User: My target is a DinB-like domain-containing protein from an Acidobacteriota bacterium, and my binder is a nanobody.

Target: MTEPILERIKNIEEKMVMVAEDFPDDLYALYATYRPKGNEDVRTAAETLLHVAGVNRRMGFNPSTKRQKDALFAAGRVPNSMTIAYVSKQDTVAKVKESFAAVRKAIQDNPDPENPEGWLYVIAHSSEHFGNLVTYYRENGLAPPTSRQ

Starting nanobody: QVQLVESGGSLVQPGGSLRLSCAASGRTSGINIMGWFRQAPGKEREFVAAIFVRSDTINYADSAKGRFTLSRDNTKNTVYLQMNSLKPDDTAVYYCAAVRLRYSRKRNSYTIYWGQGTQVTVSS

Where is the site?

Expert: It spans two partly helical target stretches, roughly Phe23 to Glu40 and Tyr137 to Gln149. Numbering is sequential along each chain, without antibody conventions. All structures and outcomes here come from computer prediction rather than laboratory measurement.

User: Binder Ile33 in CDR1 rests on target Leu30, and Leu101 in CDR3 on target Leu142. What's the likely effect of Ile33→Val with Leu101→Ala?

Expert: Likely a large gain in predicted binding, so this mutant becomes the baseline. Val33 meets target Leu30 and Tyr31, while Ala101 only grazes Tyr31 and Leu142. Binder Phe52 gains Leu30 and Tyr31, and binder Ser55 hydrogen-bonds to Tyr34. Smaller side chains may let the surfaces settle closer, though neither substitution is isolated.

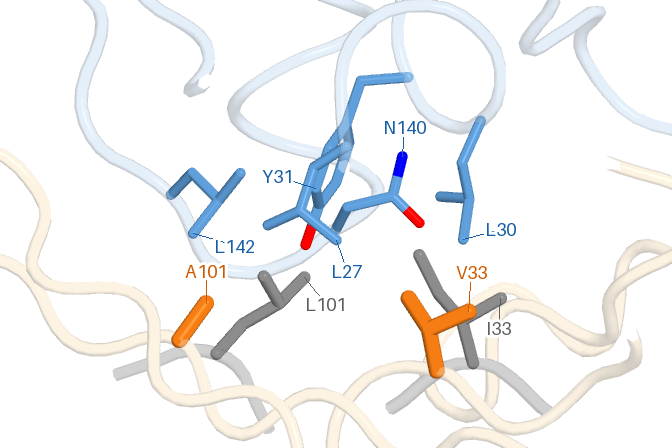
Ile33→Val and Leu101→Ala near target Leu30, Tyr31 and Leu142, with old side chains gray, new ones orange and target residues blue. Throughout, dashed lines are the polar contacts of just the one model drawn; the text follows the consensus of the predictions, so the two can differ.

User: Binder Arg54 in CDR2 lies against target Asn140 and Gly141, and Val99 in CDR3 against target Leu27. What happens with Arg54→Tyr and Val99→Asn?

Expert: Predicted binding drops sharply, and no reliable complex emerges. Losing a positive charge or putting an amide against greasy Leu27 could each be responsible.

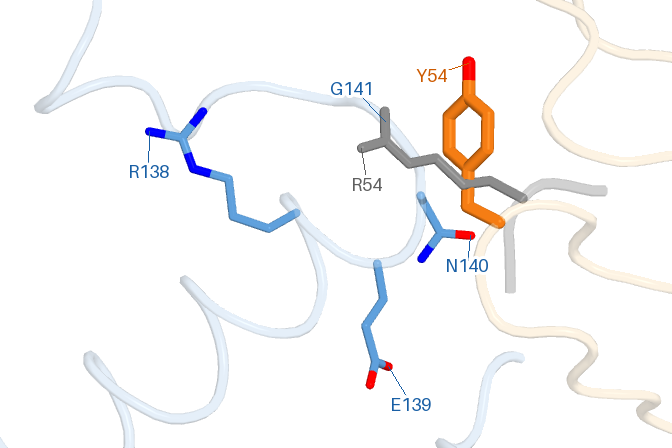
Arg54→Tyr beside target Arg138, Glu139, Asn140 and Gly141.

User: Binder Asn59 in CDR2 contacts target Tyr34 and Arg35, hydrogen-bonding to the latter's backbone. Does Asn59→Glu, together with Arg54→Thr beside Asn140, gain or lose affinity against the baseline?

Expert: It is predicted to lose heavily, with no dependable placement. Glutamate cannot donate a hydrogen bond as asparagine can, which may matter, but Arg54's charge disappears too.

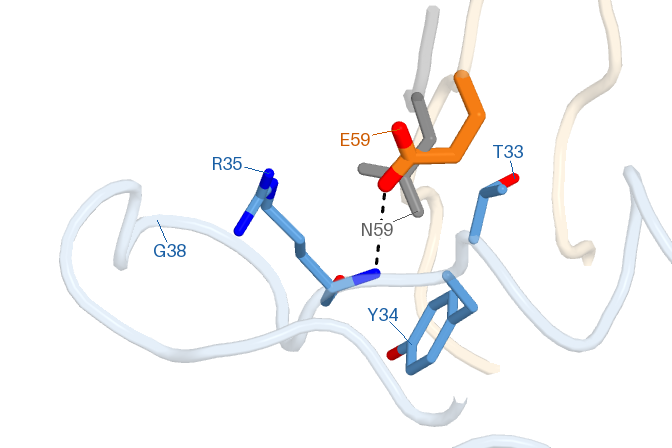
Asn59→Glu near target Thr33, Tyr34, Arg35 and Gly38.

User: Binder Ser104 in CDR3 brushes target Arg148, Val33 meets Leu30 and Tyr31, and Arg54 meets Asn140 and Gly141. How would you assess Val33→Ile, Arg54→His and Ser104→Asn?

Expert: It is expected to lose much affinity, with the docking left uncertain. Restored bulk at 33 or a mostly neutral ring at 54 might contribute, but the three effects cannot be separated.

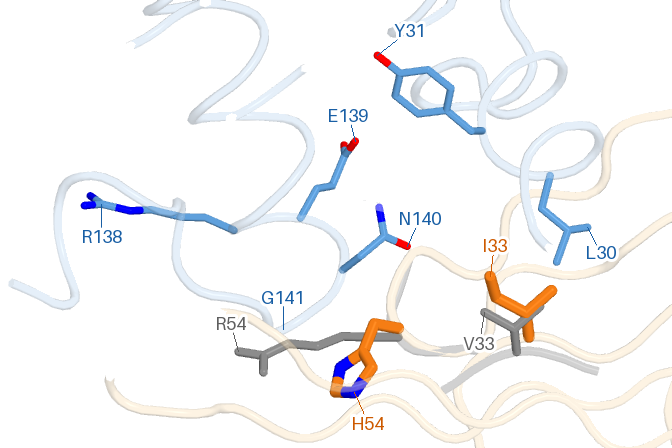
Val33→Ile and Arg54→His near target Leu30, Tyr31, Glu139 and Asn140.

User: What's the likely effect of Arg54→Phe alone, at that same contact with target Asn140 and Gly141?

Expert: A loss in binding is predicted. Phe54 retains both neighbors, while binder Ala50 loses its packing against target Leu30. A flexible cation probably suits this polar edge near Glu139 better than a hydrophobic ring.

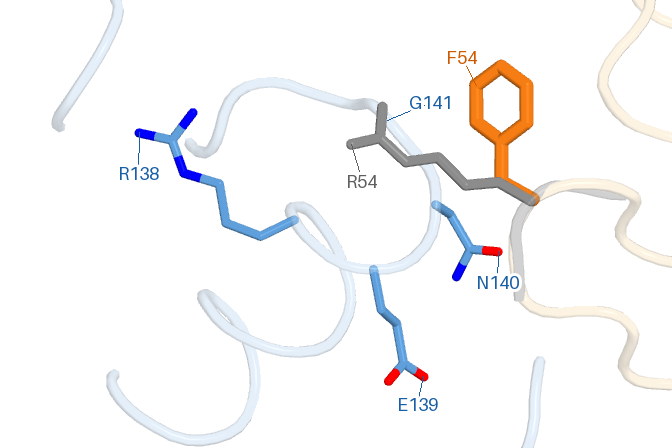
Arg54→Phe beside target Glu139, Asn140 and Gly141.

User: Binder Tyr110 in CDR3 covers target Phe23, Pro24, Leu27 and Tyr31. What happens with Tyr110→Leu, plus Arg54→Val beside Asn140 and Asn59→Gln beside Arg35?

Expert: Modelled binding falls steeply, and the prediction finds no convincing arrangement. Possible causes include the missing ring, the missing charge and an amide reaching too far for its backbone partner.

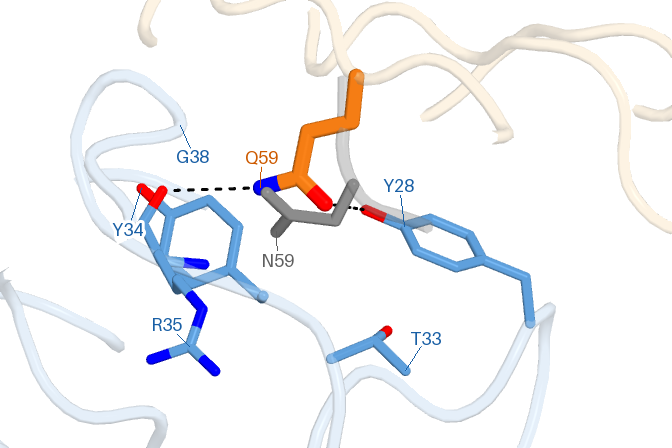
Asn59→Gln near target Thr33, Tyr34, Arg35 and Gly38.

User: Binder Ile112 in CDR3 touches target Leu27. Does Ile112→Leu gain or lose affinity?

Expert: It gains predicted affinity and becomes the baseline. Leu112 reaches target Asp26 as well as Leu27, and binder Tyr110 adds Leu142, although binder Ala50 loosens from Leu30. Branching farther from the backbone apparently fits this helix surface better.

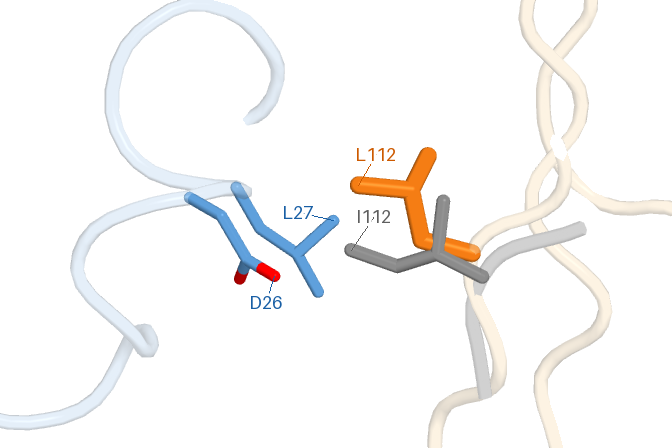
Ile112→Leu beside target Asp26 and Leu27.

User: In CDR2, Phe52 sits against target Leu30, Tyr31 and Tyr34. Ser55 hydrogen-bonds to target Tyr34 and Asn140 and touches Glu139. How do you assess Phe52→Trp with Ser55→Thr?

Expert: It is expected to lose affinity by a wide margin. Trp52 trades Tyr31 for Asn140, Thr55 keeps Glu139 but loses both hydrogen bonds, and binder Val33 leaves Leu30. Added bulk at either position may disturb a close fit.

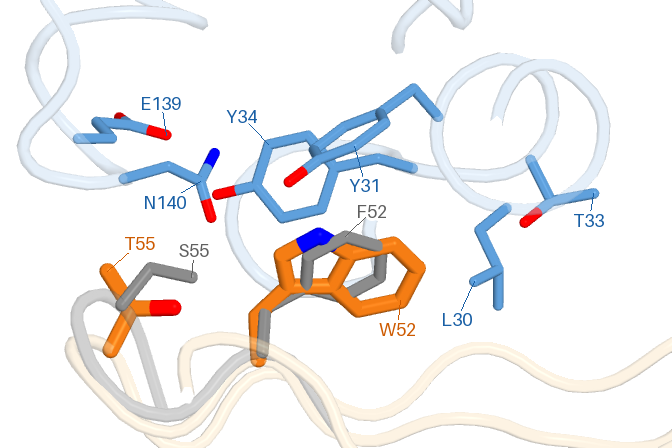
Phe52→Trp and Ser55→Thr among target Leu30, Tyr31, Tyr34, Glu139 and Asn140.

User: In CDR3, Arg102 has no lasting target contact, and Lys106 skims target Arg148. What's the likely effect of Arg102→Thr with Lys106→Gly?

Expert: Binding is predicted to weaken. Thr102 still lacks a steady partner and Gly106 still skims Arg148, so the contacts don't explain the loss.

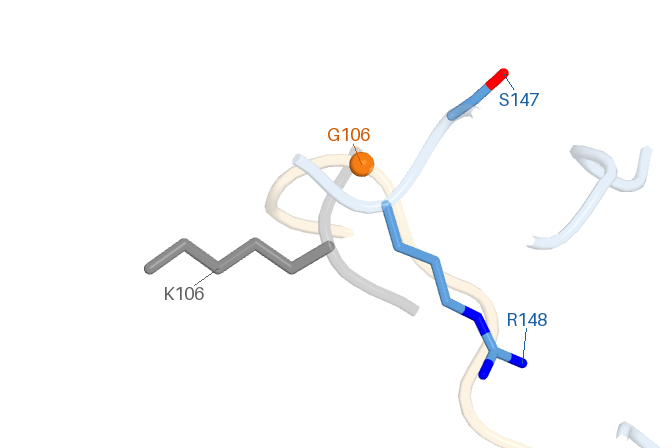
Lys106→Gly near target Ser147 and Arg148.

User: What happens with Asn59→Phe alone, where the binder meets target Tyr34 and bonds to Arg35's backbone?

Expert: Computed binding goes far down, with no trustworthy complex. Phenylalanine is bulky and cannot make that hydrogen bond. Alongside the glutamate and glutamine mutants, this suggests a need for a short polar side chain.

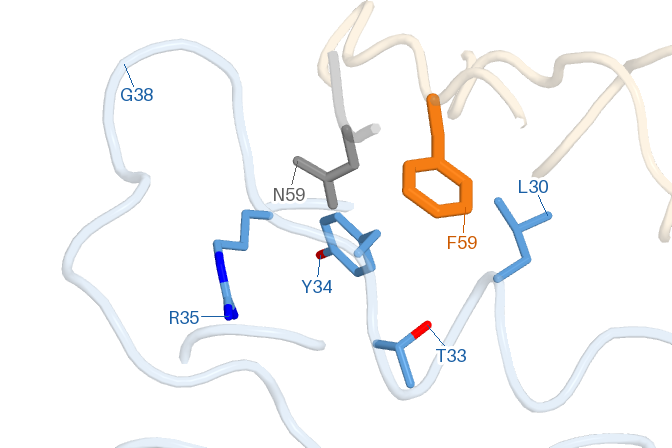
Asn59→Phe near target Leu30, Thr33, Tyr34 and Arg35.

User: Binder Tyr110 now spans target Phe23, Pro24, Leu27, Tyr31 and Leu142. Does Tyr110→Ile gain or lose affinity?

Expert: A large loss is predicted, and the binder finds no clear position. As with the leucine mutant, hydrophobicity alone seems insufficient: a broad ring probably bridges the two target stretches better.

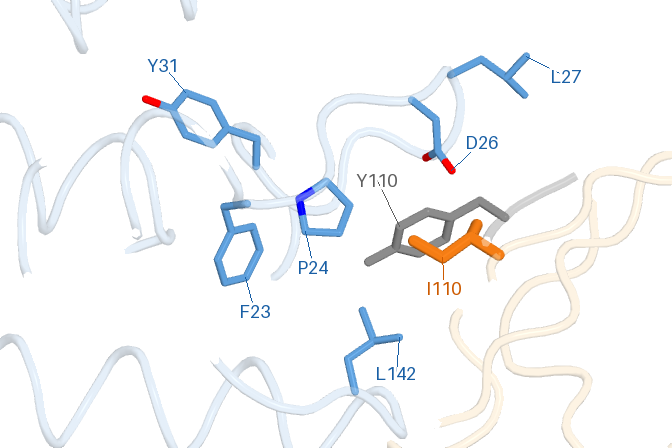
Tyr110→Ile among target Phe23, Pro24, Leu27, Tyr31 and Leu142.

User: Binder Phe52 contacts target Leu30, Tyr31 and Tyr34, while Arg105 in CDR3 grazes target Ser147, Arg148 and Gln149. How would you assess Phe52→Met with Arg105→Ile?

Expert: It is expected to lose substantial affinity, with no well-defined binding mode. Flexible methionine may fill the aromatic patch poorly, though the substitution at 105 could also contribute.

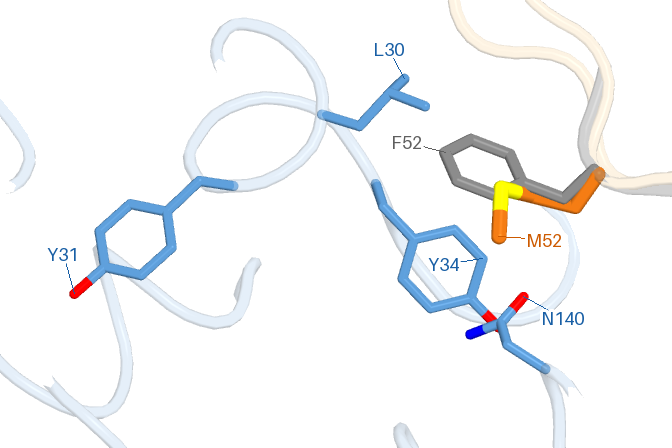
Phe52→Met near target Leu30, Tyr31, Tyr34 and Asn140.

User: Binder Tyr103 in CDR3 hydrogen-bonds to target Arg138 and lies against Gly141, Leu142 and Ala143. Lys106 skims Arg148. What's the likely effect of Tyr103→Ser with Lys106→Gly?

Expert: A gain is predicted, making this the baseline. Ser103 only brushes Gly141 and Ala143, but Gly106's backbone hydrogen-bonds to Arg148, and binder Ser55 gains a backbone-to-backbone bond with Glu139. Less bulk may let the loops reseat. Lys106→Gly also appears with Arg102→Thr in a mutant predicted to lose affinity, so its effect may depend on context.

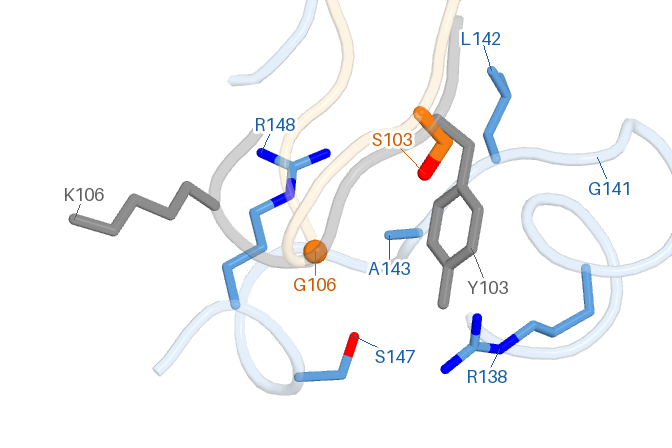
Tyr103→Ser and Lys106→Gly near target Arg138, Gly141, Leu142, Ala143 and Arg148.

User: In CDR2, Ala50 lightly touches target Leu30, and Ile58 target Gly38. Ser103 brushes Gly141 and Ala143. What happens with Ala50→Gly, Ile58→His and Ser103→Asp?

Expert: Predicted binding declines sharply. Gly50 still grazes Leu30, but His58 and Asp103 have no stable partners. Binder Ser55 loses its bonds to Tyr34 and Glu139, and binder Thr57 its packing against Lys37. CDR2 seems to shift, though no single substitution can be blamed.

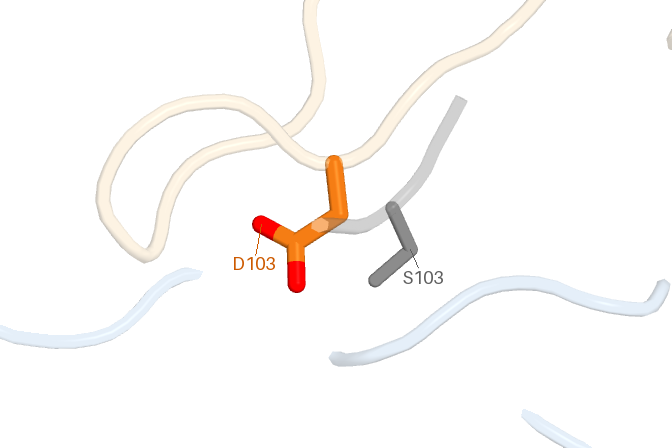
Ser103→Asp, with the old binder overlaid on the new pose and no target residue close enough to draw.

User: Binder Arg54 now rests against target Asn140, while Arg102 and Ser109 in CDR3 have no steady target contacts. Does combining Arg54→Lys, Arg102→Thr and Ser109→Lys gain or lose affinity?

Expert: It is predicted to gain, and becomes the baseline. Lys54 keeps Asn140, while Thr102 and Lys109 still lack steady partners, so contacts don't explain the improvement. Lysine does preserve the positive charge that every unfavorable replacement at 54 gives up.

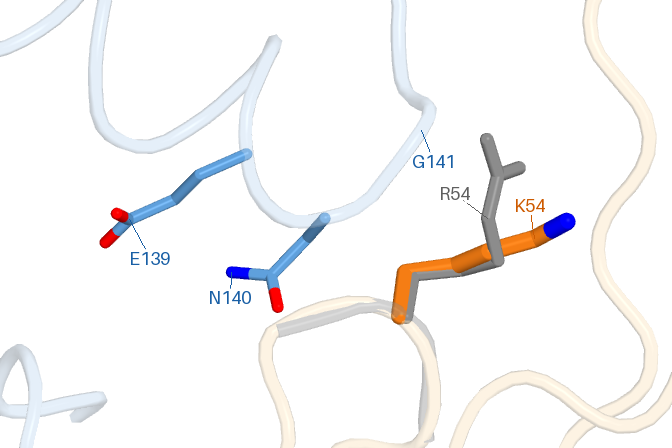
Arg54→Lys beside target Glu139, Asn140 and Gly141.

User: Which design is best overall?

Expert: This latest baseline, with a confidently modelled interface and far better predicted binding than the start. It carries Ile33→Val, Arg54→Lys, Leu101→Ala, Arg102→Thr, Tyr103→Ser, Lys106→Gly, Ser109→Lys and Ile112→Leu.

Final nanobody: QVQLVESGGSLVQPGGSLRLSCAASGRTSGINVMGWFRQAPGKEREFVAAIFVKSDTINYADSAKGRFTLSRDNTKNTVYLQMNSLKPDDTAVYYCAAVRATSSRGRNKYTLYWGQGTQVTVSS

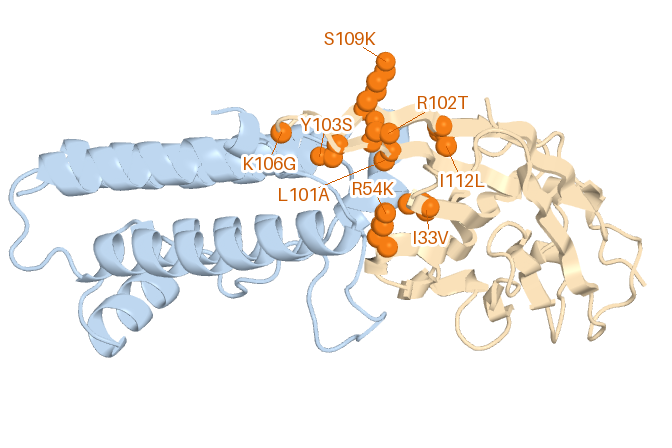
The whole final complex, target pale blue and binder pale orange, with side chains that differ from the start as orange spheres.

User: What does this target want from a binder?

Expert: The predictions favor close hydrophobic coverage of target Leu27, Leu30 and Tyr31. That comes from binder Phe52 and Tyr110, compact Val33 and Val99, Leu112, and framework Phe37 and Phe47.

Around that core they favor short polar side chains: binder Ser55 and Thr57 bond to target Tyr34, Asn59 to Arg35's backbone, and Asn108 to Ala143's backbone. Binder Lys65 forms a salt bridge with target Glu40. Position 54 appears to prefer a flexible cation, and small residues at 101, 103 and 106 accompany predicted gains, though only in combinations.

The predictions argue against a hydrophobic ring at 54 or 59 and an aliphatic replacement for Tyr110. Less certainly, since these substitutions never appear alone, they discourage replacing Phe52, enlarging Ser55 or making Val99 polar.